# Substitutions in a minibinder against the minor capsid protein

Target, the minor capsid protein: MRYEDRVVFQLEQVATYNPKTSKKENALITYDAIPCNINPISRARKQLEFGDVKNDVSVLRIKESISHPVSHVLVNGIRYKIVDTRIYRHETSYYIEEVN

Starting binder: SKEFLKAFSFVLRNKLALAFYDLKEKYKLNKEKFERLDEKISKELLEYVKKEIKKEYPNIFSKEFEKKLEKEIKKNWKWIKKNRLDEILEEPQ

Predicted complex (target, then binder):
């Protein structure tokens, strides 16, 4: 398995009121890029495990464990929401849905 | 926020699973042994994850936060027992 892509993890927090602009603004934490593998899951697996998820689901794999909260990822200029995670002894999988 | 709570729940789930992998090796667990050691293992996992969170977030760790954290750890450990236990126990070393 090749880890040729780079993923940027993000945490999007609840919008807070900004008195300068008089608008609610999201706080976004962005982390350094790390190596990853990304592939779409089969339609059969998507229907079986993620039938309630509207869009296609991909699996993102990294050789690290992330010990802090994360909500989104950027890979190849595309932003995804994390819908599930599975940690294994030596690898972490994130199941991700593209957001517009 | 709901998104932060979900992201934090994933952190708890991952910490529990990694710690359980360590306990699997420590106790040479299979399904039968786990059933006999369930309460002991559940207690060890709870205390371990509480300590890890306190270490990582010392400034927000209070008695009130600890009570909520224990509830969330137990909820996520129940989820792992239902959804991941057999997979983890059957995984080769």
């Amino acid at each position: 398995m090749r880890y040729e892509d780079r993923v940027v993890f993000q945490l999007e927090q609840v919008a807070t009121y900004n008195p300068k602009t008089s608008k609610k603004e999201n706080a976004l934490i962005t982390y350094d890029a790390i190596p990853c593998n990304i592939n779409p899951i089969s339609r059969a697996r998507k229907q079986l495990e993620f039938g309630d998820v509207k869009n296609d689901v991909s699996v993102l794999r990294i050789k690290e464990s992330i010990s802090h909260p994360v909500s989104h990822v950027l890979v190849n200029g595309i932003r995804y929401k994390i819908v599930d995670t599975r940690i294994y002894r030596h690898e972490t999988s994130y199941y991700i849905e593209e957001v517009n | 926020s709901k998104e932060f709570l979900k992201a934090f729940s994933f952190v708890l789930r991952n910490k529990l699973a990694l710690a359980f992998y360590d306990l699997k090796e420590k106790y040479k667990l299979n399904k039968e042994k786990f059933e006999r050691l369930d309460e002991k293992i559940s207690k060890e996992l709870l205390e371990y994850v509480k300590k890890e969170i306190k270490k990582e977030y010392p400034n927000i760790f209070s008695k009130e936060f600890e009570k909520k954290l224990e509830k969330e750890i137990k909820k996520n450990w129940k989820w792992i027992k239902k959804n991941r236990l057999d997979e983890i126990l059957e995984e080769p070393q």

All structures and binding outcomes here are computed predictions, not measurements.

## Trial 1: R84->Q/P92->V

Binder R84 rests against target R86 and hydrogen-bonds to target I87's backbone; binder P92 has no steady contact. Where does R84->Q/P92->V stand relative to the starting design?

Result: Far ahead in predicted binding, so it becomes the incumbent. Q84 keeps both contacts, while binder A17, L18 and W79 gain packing against target I87, R89 and R86, respectively. Removing a positive charge beside target R86 may help, though neither substitution is tested alone.

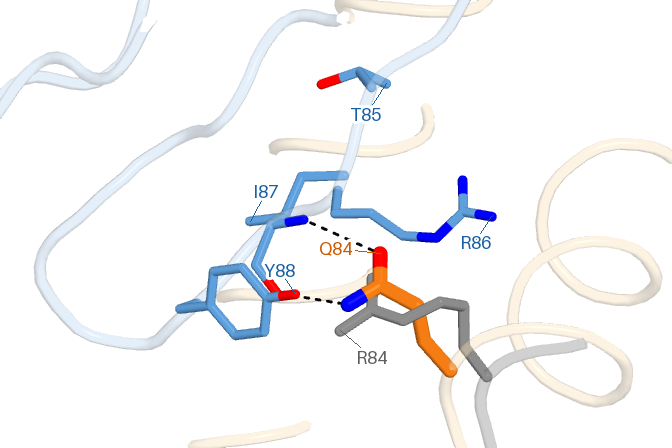
R84->Q near target R86 and I87, with the old side chain gray, the new one orange and target residues blue. Here and below, any dashes link polar atoms that lie close in one sampled model; only those that persist from model to model count as bonds in the text.

## Trial 2: A7->P/F10->M

In the binder's first helix, A7 touches target P69 and V70, and F10 covers target I82, D84 and T85. How does A7->P/F10->M affect the bound state?

Result: The modelled complex is greatly destabilised. P7 shifts to target L11, M10 meets target V70, I82 and Y94, and binder F4 and K6 lose packing. The pair appears to reseat the helix unfavorably.

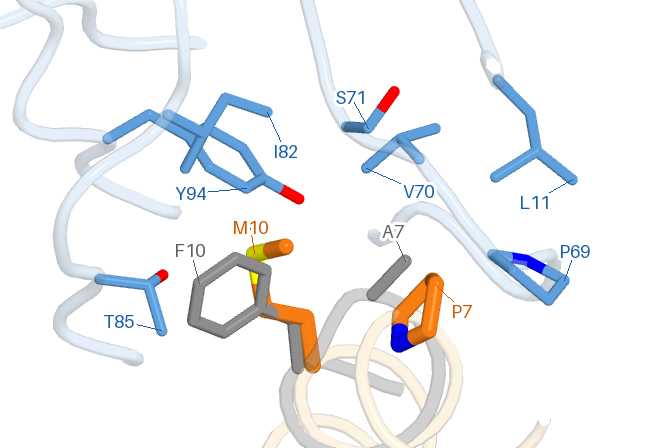
A7->P/F10->M near target L11, V70, I82 and Y94.

## Trial 3: Y57->L

Binder loop residue Y57 grazes target S67, H68 and P69. Is Y57->L neutral for binding?

Result: Yes, it is predicted to be neutral, and the incumbent stays. Leucine makes no lasting contact, suggesting that the tyrosine's glancing touch contributes little.

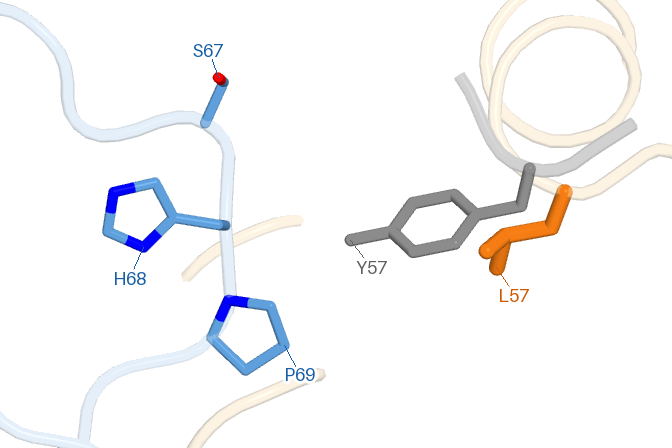
Y57->L near target S67, H68 and P69.

## Trial 4: Y57->H

Histidine now replaces the same lightly touching tyrosine. Where does Y57->H stand against the incumbent?

Result: About level in predicted binding, so Y57 remains. Histidine also lacks steady contact, which again points to a peripheral position.

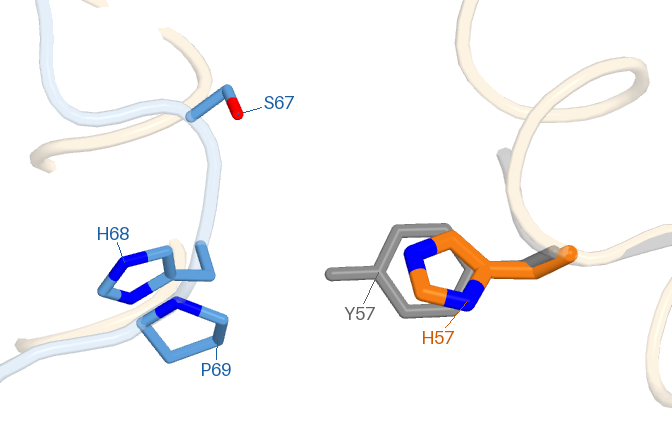
Y57->H near target S67, H68 and P69.

## Trial 5: R13->D

Binder R13, in the first helix, forms a salt bridge with target D84. What does R13->D do to the bound state?

Result: It is predicted to be strongly destabilised, and the binder cannot be placed reliably. The likely cause is that aspartate turns attraction to target D84 into repulsion.

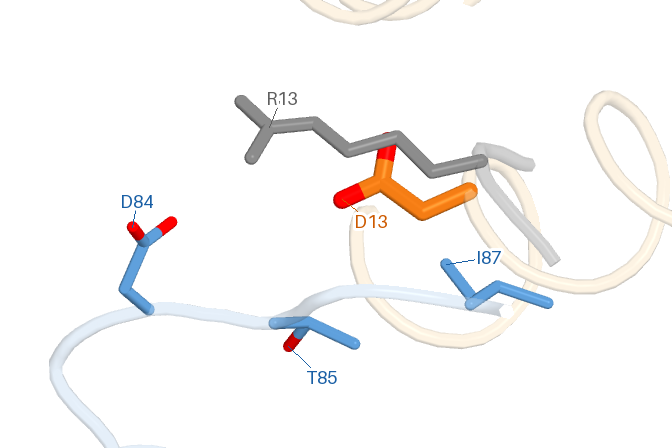
R13->D near target D84, T85 and I87.

## Trial 6: F8->L

Binder F8, in the first helix, only brushes target P69. Is F8->L a neutral change?

Result: No, it is predicted to be very detrimental. L8 has no steady contact, and binder F4 loses target L11. These small changes hardly explain so large a loss; the ring may help position the helix.

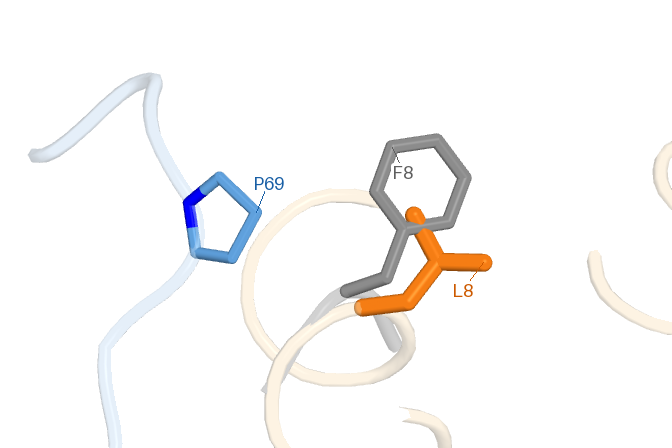
F8->L near target P69.

## Trial 7: V11->F

Binder V11, in the first helix, lies against target loop residues S67, H68 and P69. How does V11->F compare with the incumbent?

Result: It is ahead in predicted binding and becomes the new incumbent. F11 meets the same residues, probably covering them more fully with its ring. Binder A7 gains target S71 and binder F10 gains target V83, although binder F4 loses target P69, binder L18 loses target R89, and binder R13 nears the like-charged target R86.

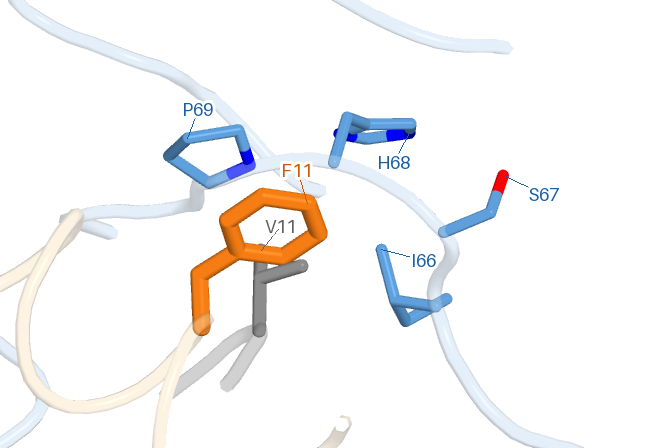
V11->F near target S67, H68 and P69.

## Trial 8: F10->H/N14->S

Binder F10 spans the target strand from I82 to T85. Binder N14 touches target I87 and hydrogen-bonds to target I66's backbone. What is the impact of F10->H/N14->S on the bound state?

Result: Its computed stability is essentially unaltered, and the pair is not kept. H10 retains target D84 and T85, and S14 retains target I87. The lost packing and hydrogen bond seem dispensable in this combination.

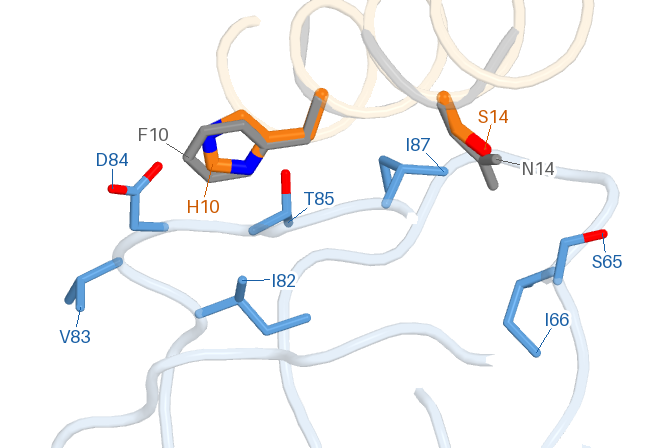
F10->H/N14->S near target I66, I82 to T85, and I87.

## Trial 9: A7->Y/F11->N

Binder A7 sits against target V70 and S71, and binder F11 covers target S67 to P69. Is A7->Y/F11->N neutral?

Result: No, predicted binding suffers greatly. Y7 keeps alanine's partners, but N11 loses target S67 and binder K6 loses target V83. Crowding at position 7, losing the ring at 11, or both could be responsible.

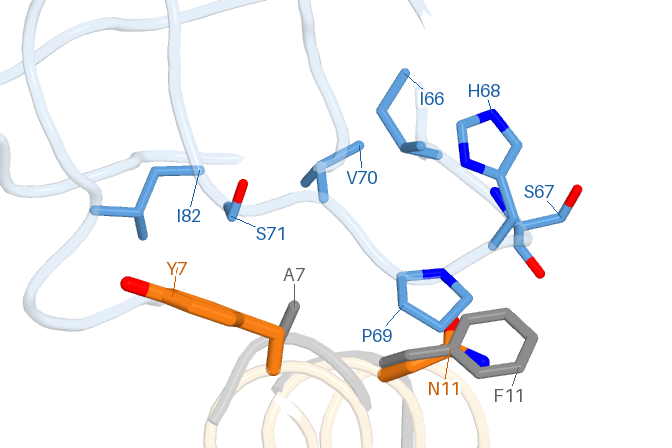
A7->Y/F11->N near target S67 to S71.

## Trial 10: A7->P

Proline alone now replaces binder A7, beside target V70 and S71. Where does A7->P stand relative to the incumbent?

Result: About level in predicted binding, so alanine stays. P7 keeps both contacts and adds target L11, which binder F4 loses. Compact proline apparently fits here. That casts suspicion on F10->M in trial 2, although the incumbent has since changed.

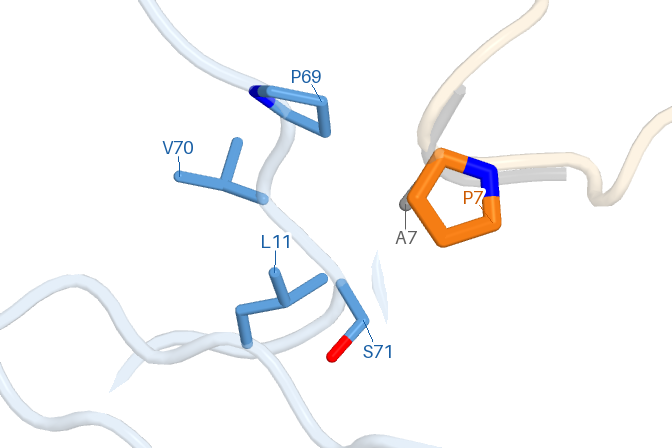
A7->P near target L11, V70 and S71.

## Trial 11: E32->K

Binder E32, in the second helix, makes no consistent target contact. How does E32->K affect the bound state?

Result: The modelled complex is about as stable, and E32 stays. Lysine finds no partner either, so the charge reversal is probably too remote to matter.

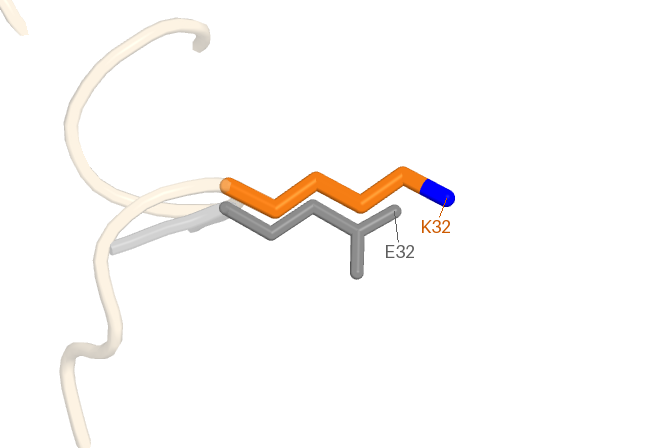
E32->K, with no target residue close enough to draw.

## Trial 12: F4->E/F11->H

Binder F4, early in the first helix, touches target L11 and Q13; binder F11 touches target S67 to P69. Is F4->E/F11->H neutral?

Result: Yes, by prediction, and the incumbent stands. E4 contacts target Q13 and V14 and hydrogen-bonds to the latter's backbone, while H11 holds target H68 and P69. The new bond and a retained ring may offset the lost hydrophobic packing.

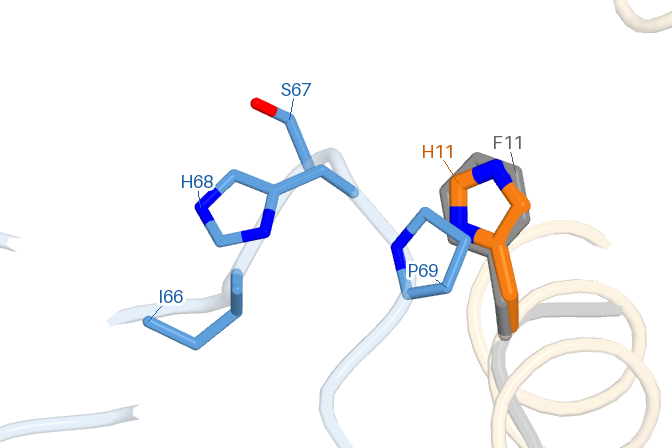
F11->H near target S67, H68 and P69.

## Trial 13: F11->P/A17->Q

Binder F11 covers target S67 to P69, and binder A17, further along the helix, meets target I87. Where does F11->P/A17->Q place against the incumbent?

Result: Far behind in predicted binding, with no dependable bound arrangement. Proline may distort the helix, or glutamine may crowd target I87; the effects cannot be separated.

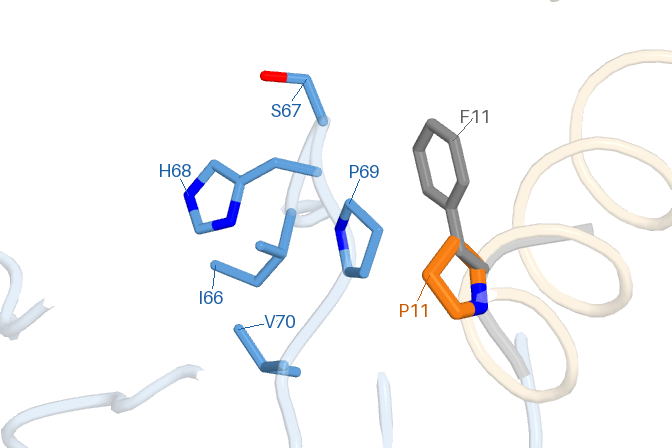
F11->P, laid onto the earlier design's pose, near target I66 to V70.

## Trial 14: E3->D/E87->L

Binder E3 skims target S71 and H72. Binder E87, in the third helix, packs against and hydrogen-bonds to target Y88. What does E3->D/E87->L do to the bound state?

Result: Its predicted stability hardly changes, and neither substitution is kept. D3 touches target H72 but approaches the like-charged target E12. L87 keeps only the packing against target Y88, so that hydrogen bond seems either minor or compensated.

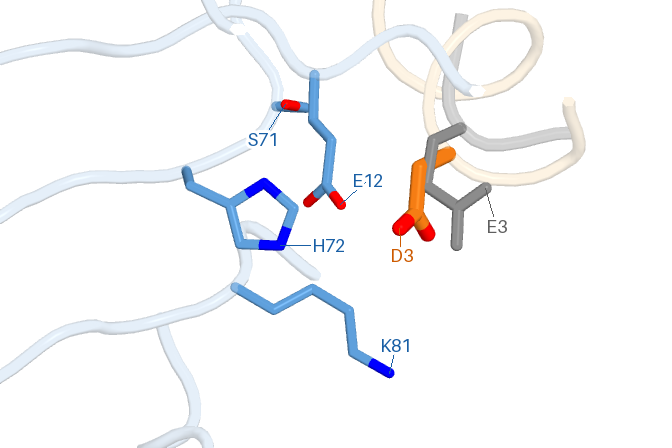
E3->D near target E12, S71 and H72.

## Trial 15: E3->L/A7->I

Binder E3 lightly touches target S71 and H72, while binder A7 nestles against target V70 and S71. Is E3->L/A7->I neutral?

Result: No, it is predicted to be highly detrimental. L3 moves to target V14 and I7 to target L11, while binder F4 and K6 lose target L11 and V83, respectively. Branched isoleucine may displace the helix, though leucine could contribute.

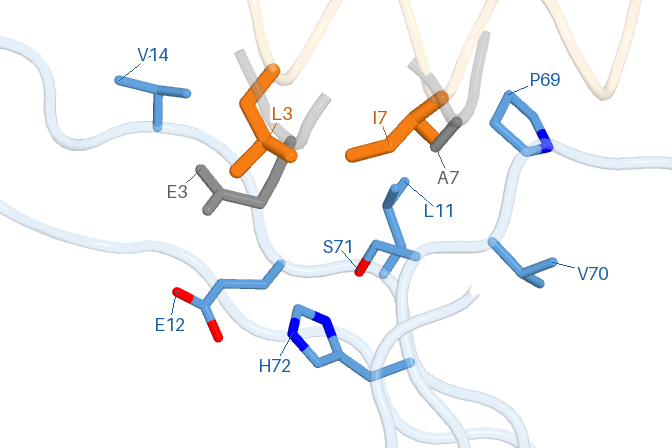
E3->L/A7->I near target L11, V14, V70 and S71.

## Trial 16: F11->Y

Binder F11 lies across target S67, H68 and P69. Where does F11->Y stand beside the incumbent?

Result: Level in predicted binding, so phenylalanine remains. Tyrosine keeps the packing and adds a hydrogen bond to target S67's backbone. The ring seems to supply the benefit, with the new bond perhaps only replacing one to water.

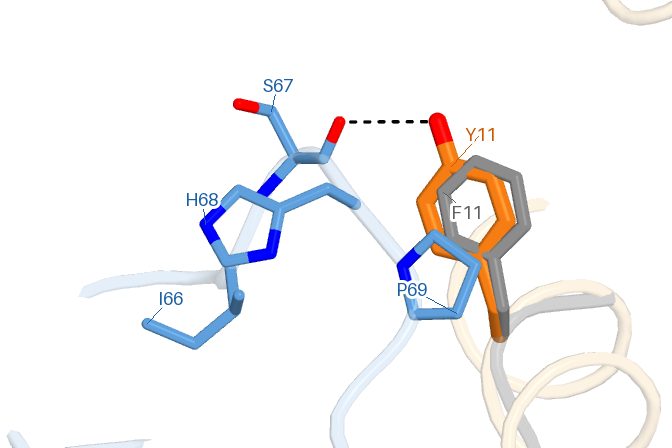
F11->Y near target S67, H68 and P69.

## Trial 17: A7->M/L18->I

Binder A7 contacts target V70 and S71, and binder L18 contacts target I87. How does the bound state respond to A7->M/L18->I?

Result: It is strongly destabilised in the prediction. I18 still meets target I87, but M7 trades target V70 for target L11 and E12, and binder F4 and K6 again lose packing. Bulk at position 7 is the likelier cause, though it is not tested alone.

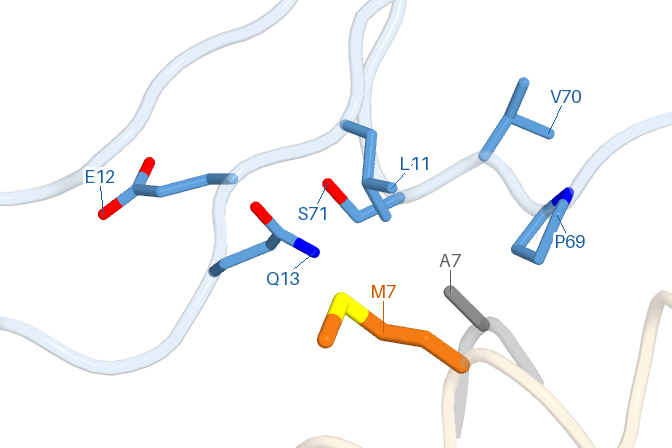
A7->M near target L11, E12, V70 and S71.

## Trial 18: K6->I

Binder K6, in the first helix, leans on target V83. Is K6->I neutral for binding?

Result: Yes, it is expected to be neutral, and K6 stays. Isoleucine gives up the contact at little cost, so its loss in earlier variants was probably a symptom of a shifted helix.

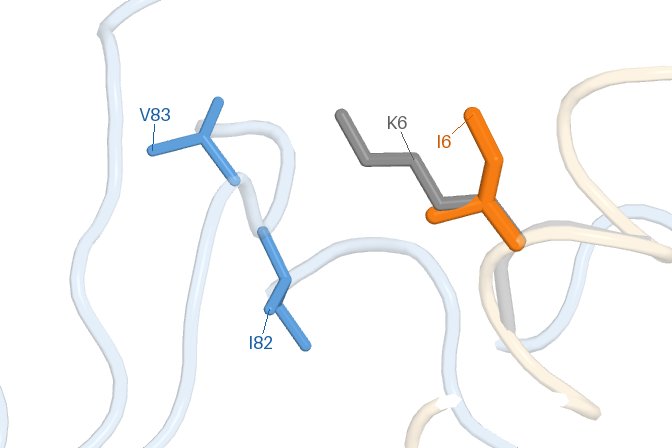
K6->I near target I82 and V83.

## What this target wants from a binder

The best design carries V11->F/R84->Q/P92->V. It is predicted to bind far better than the start, with a confidently modelled interface.

Final binder: SKEFLKAFSFFLRNKLALAFYDLKEKYKLNKEKFERLDEKISKELLEYVKKEIKKEYPNIFSKEFEKKLEKEIKKNWKWIKKNQLDEILEEVQ

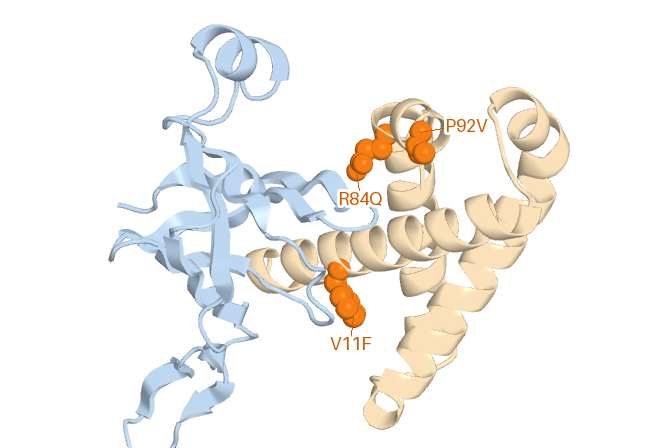
The final complex, with the target pale blue, the binder pale orange and side chains that differ from the start as orange spheres.

The predictions favor an interface carried by the binder's first helix. Position 11 does best with an aromatic ring, phenylalanine or tyrosine, over target S67 to P69. Position 7 suits a compact residue against target V70 and S71, and position 13 an arginine paired with target D84. Binder F8 is worth keeping despite its slight contact, as is a ring at position 10 beside target D84 and T85.

Further along, binder N14, A17 and L18 surround target I87, while binder Y21 and D22, never varied, engage target R89. In the third helix, uncharged Q84 beside target R86 is favored, at least together with V92. Binder positions 6, 32 and 57 tolerate the substitutions tried.

The predictions argue against aspartate at binder position 13 and leucine at 8. On the weaker evidence of paired substitutions, they also disfavor bulk at 7, methionine at 10, and proline or asparagine at 11.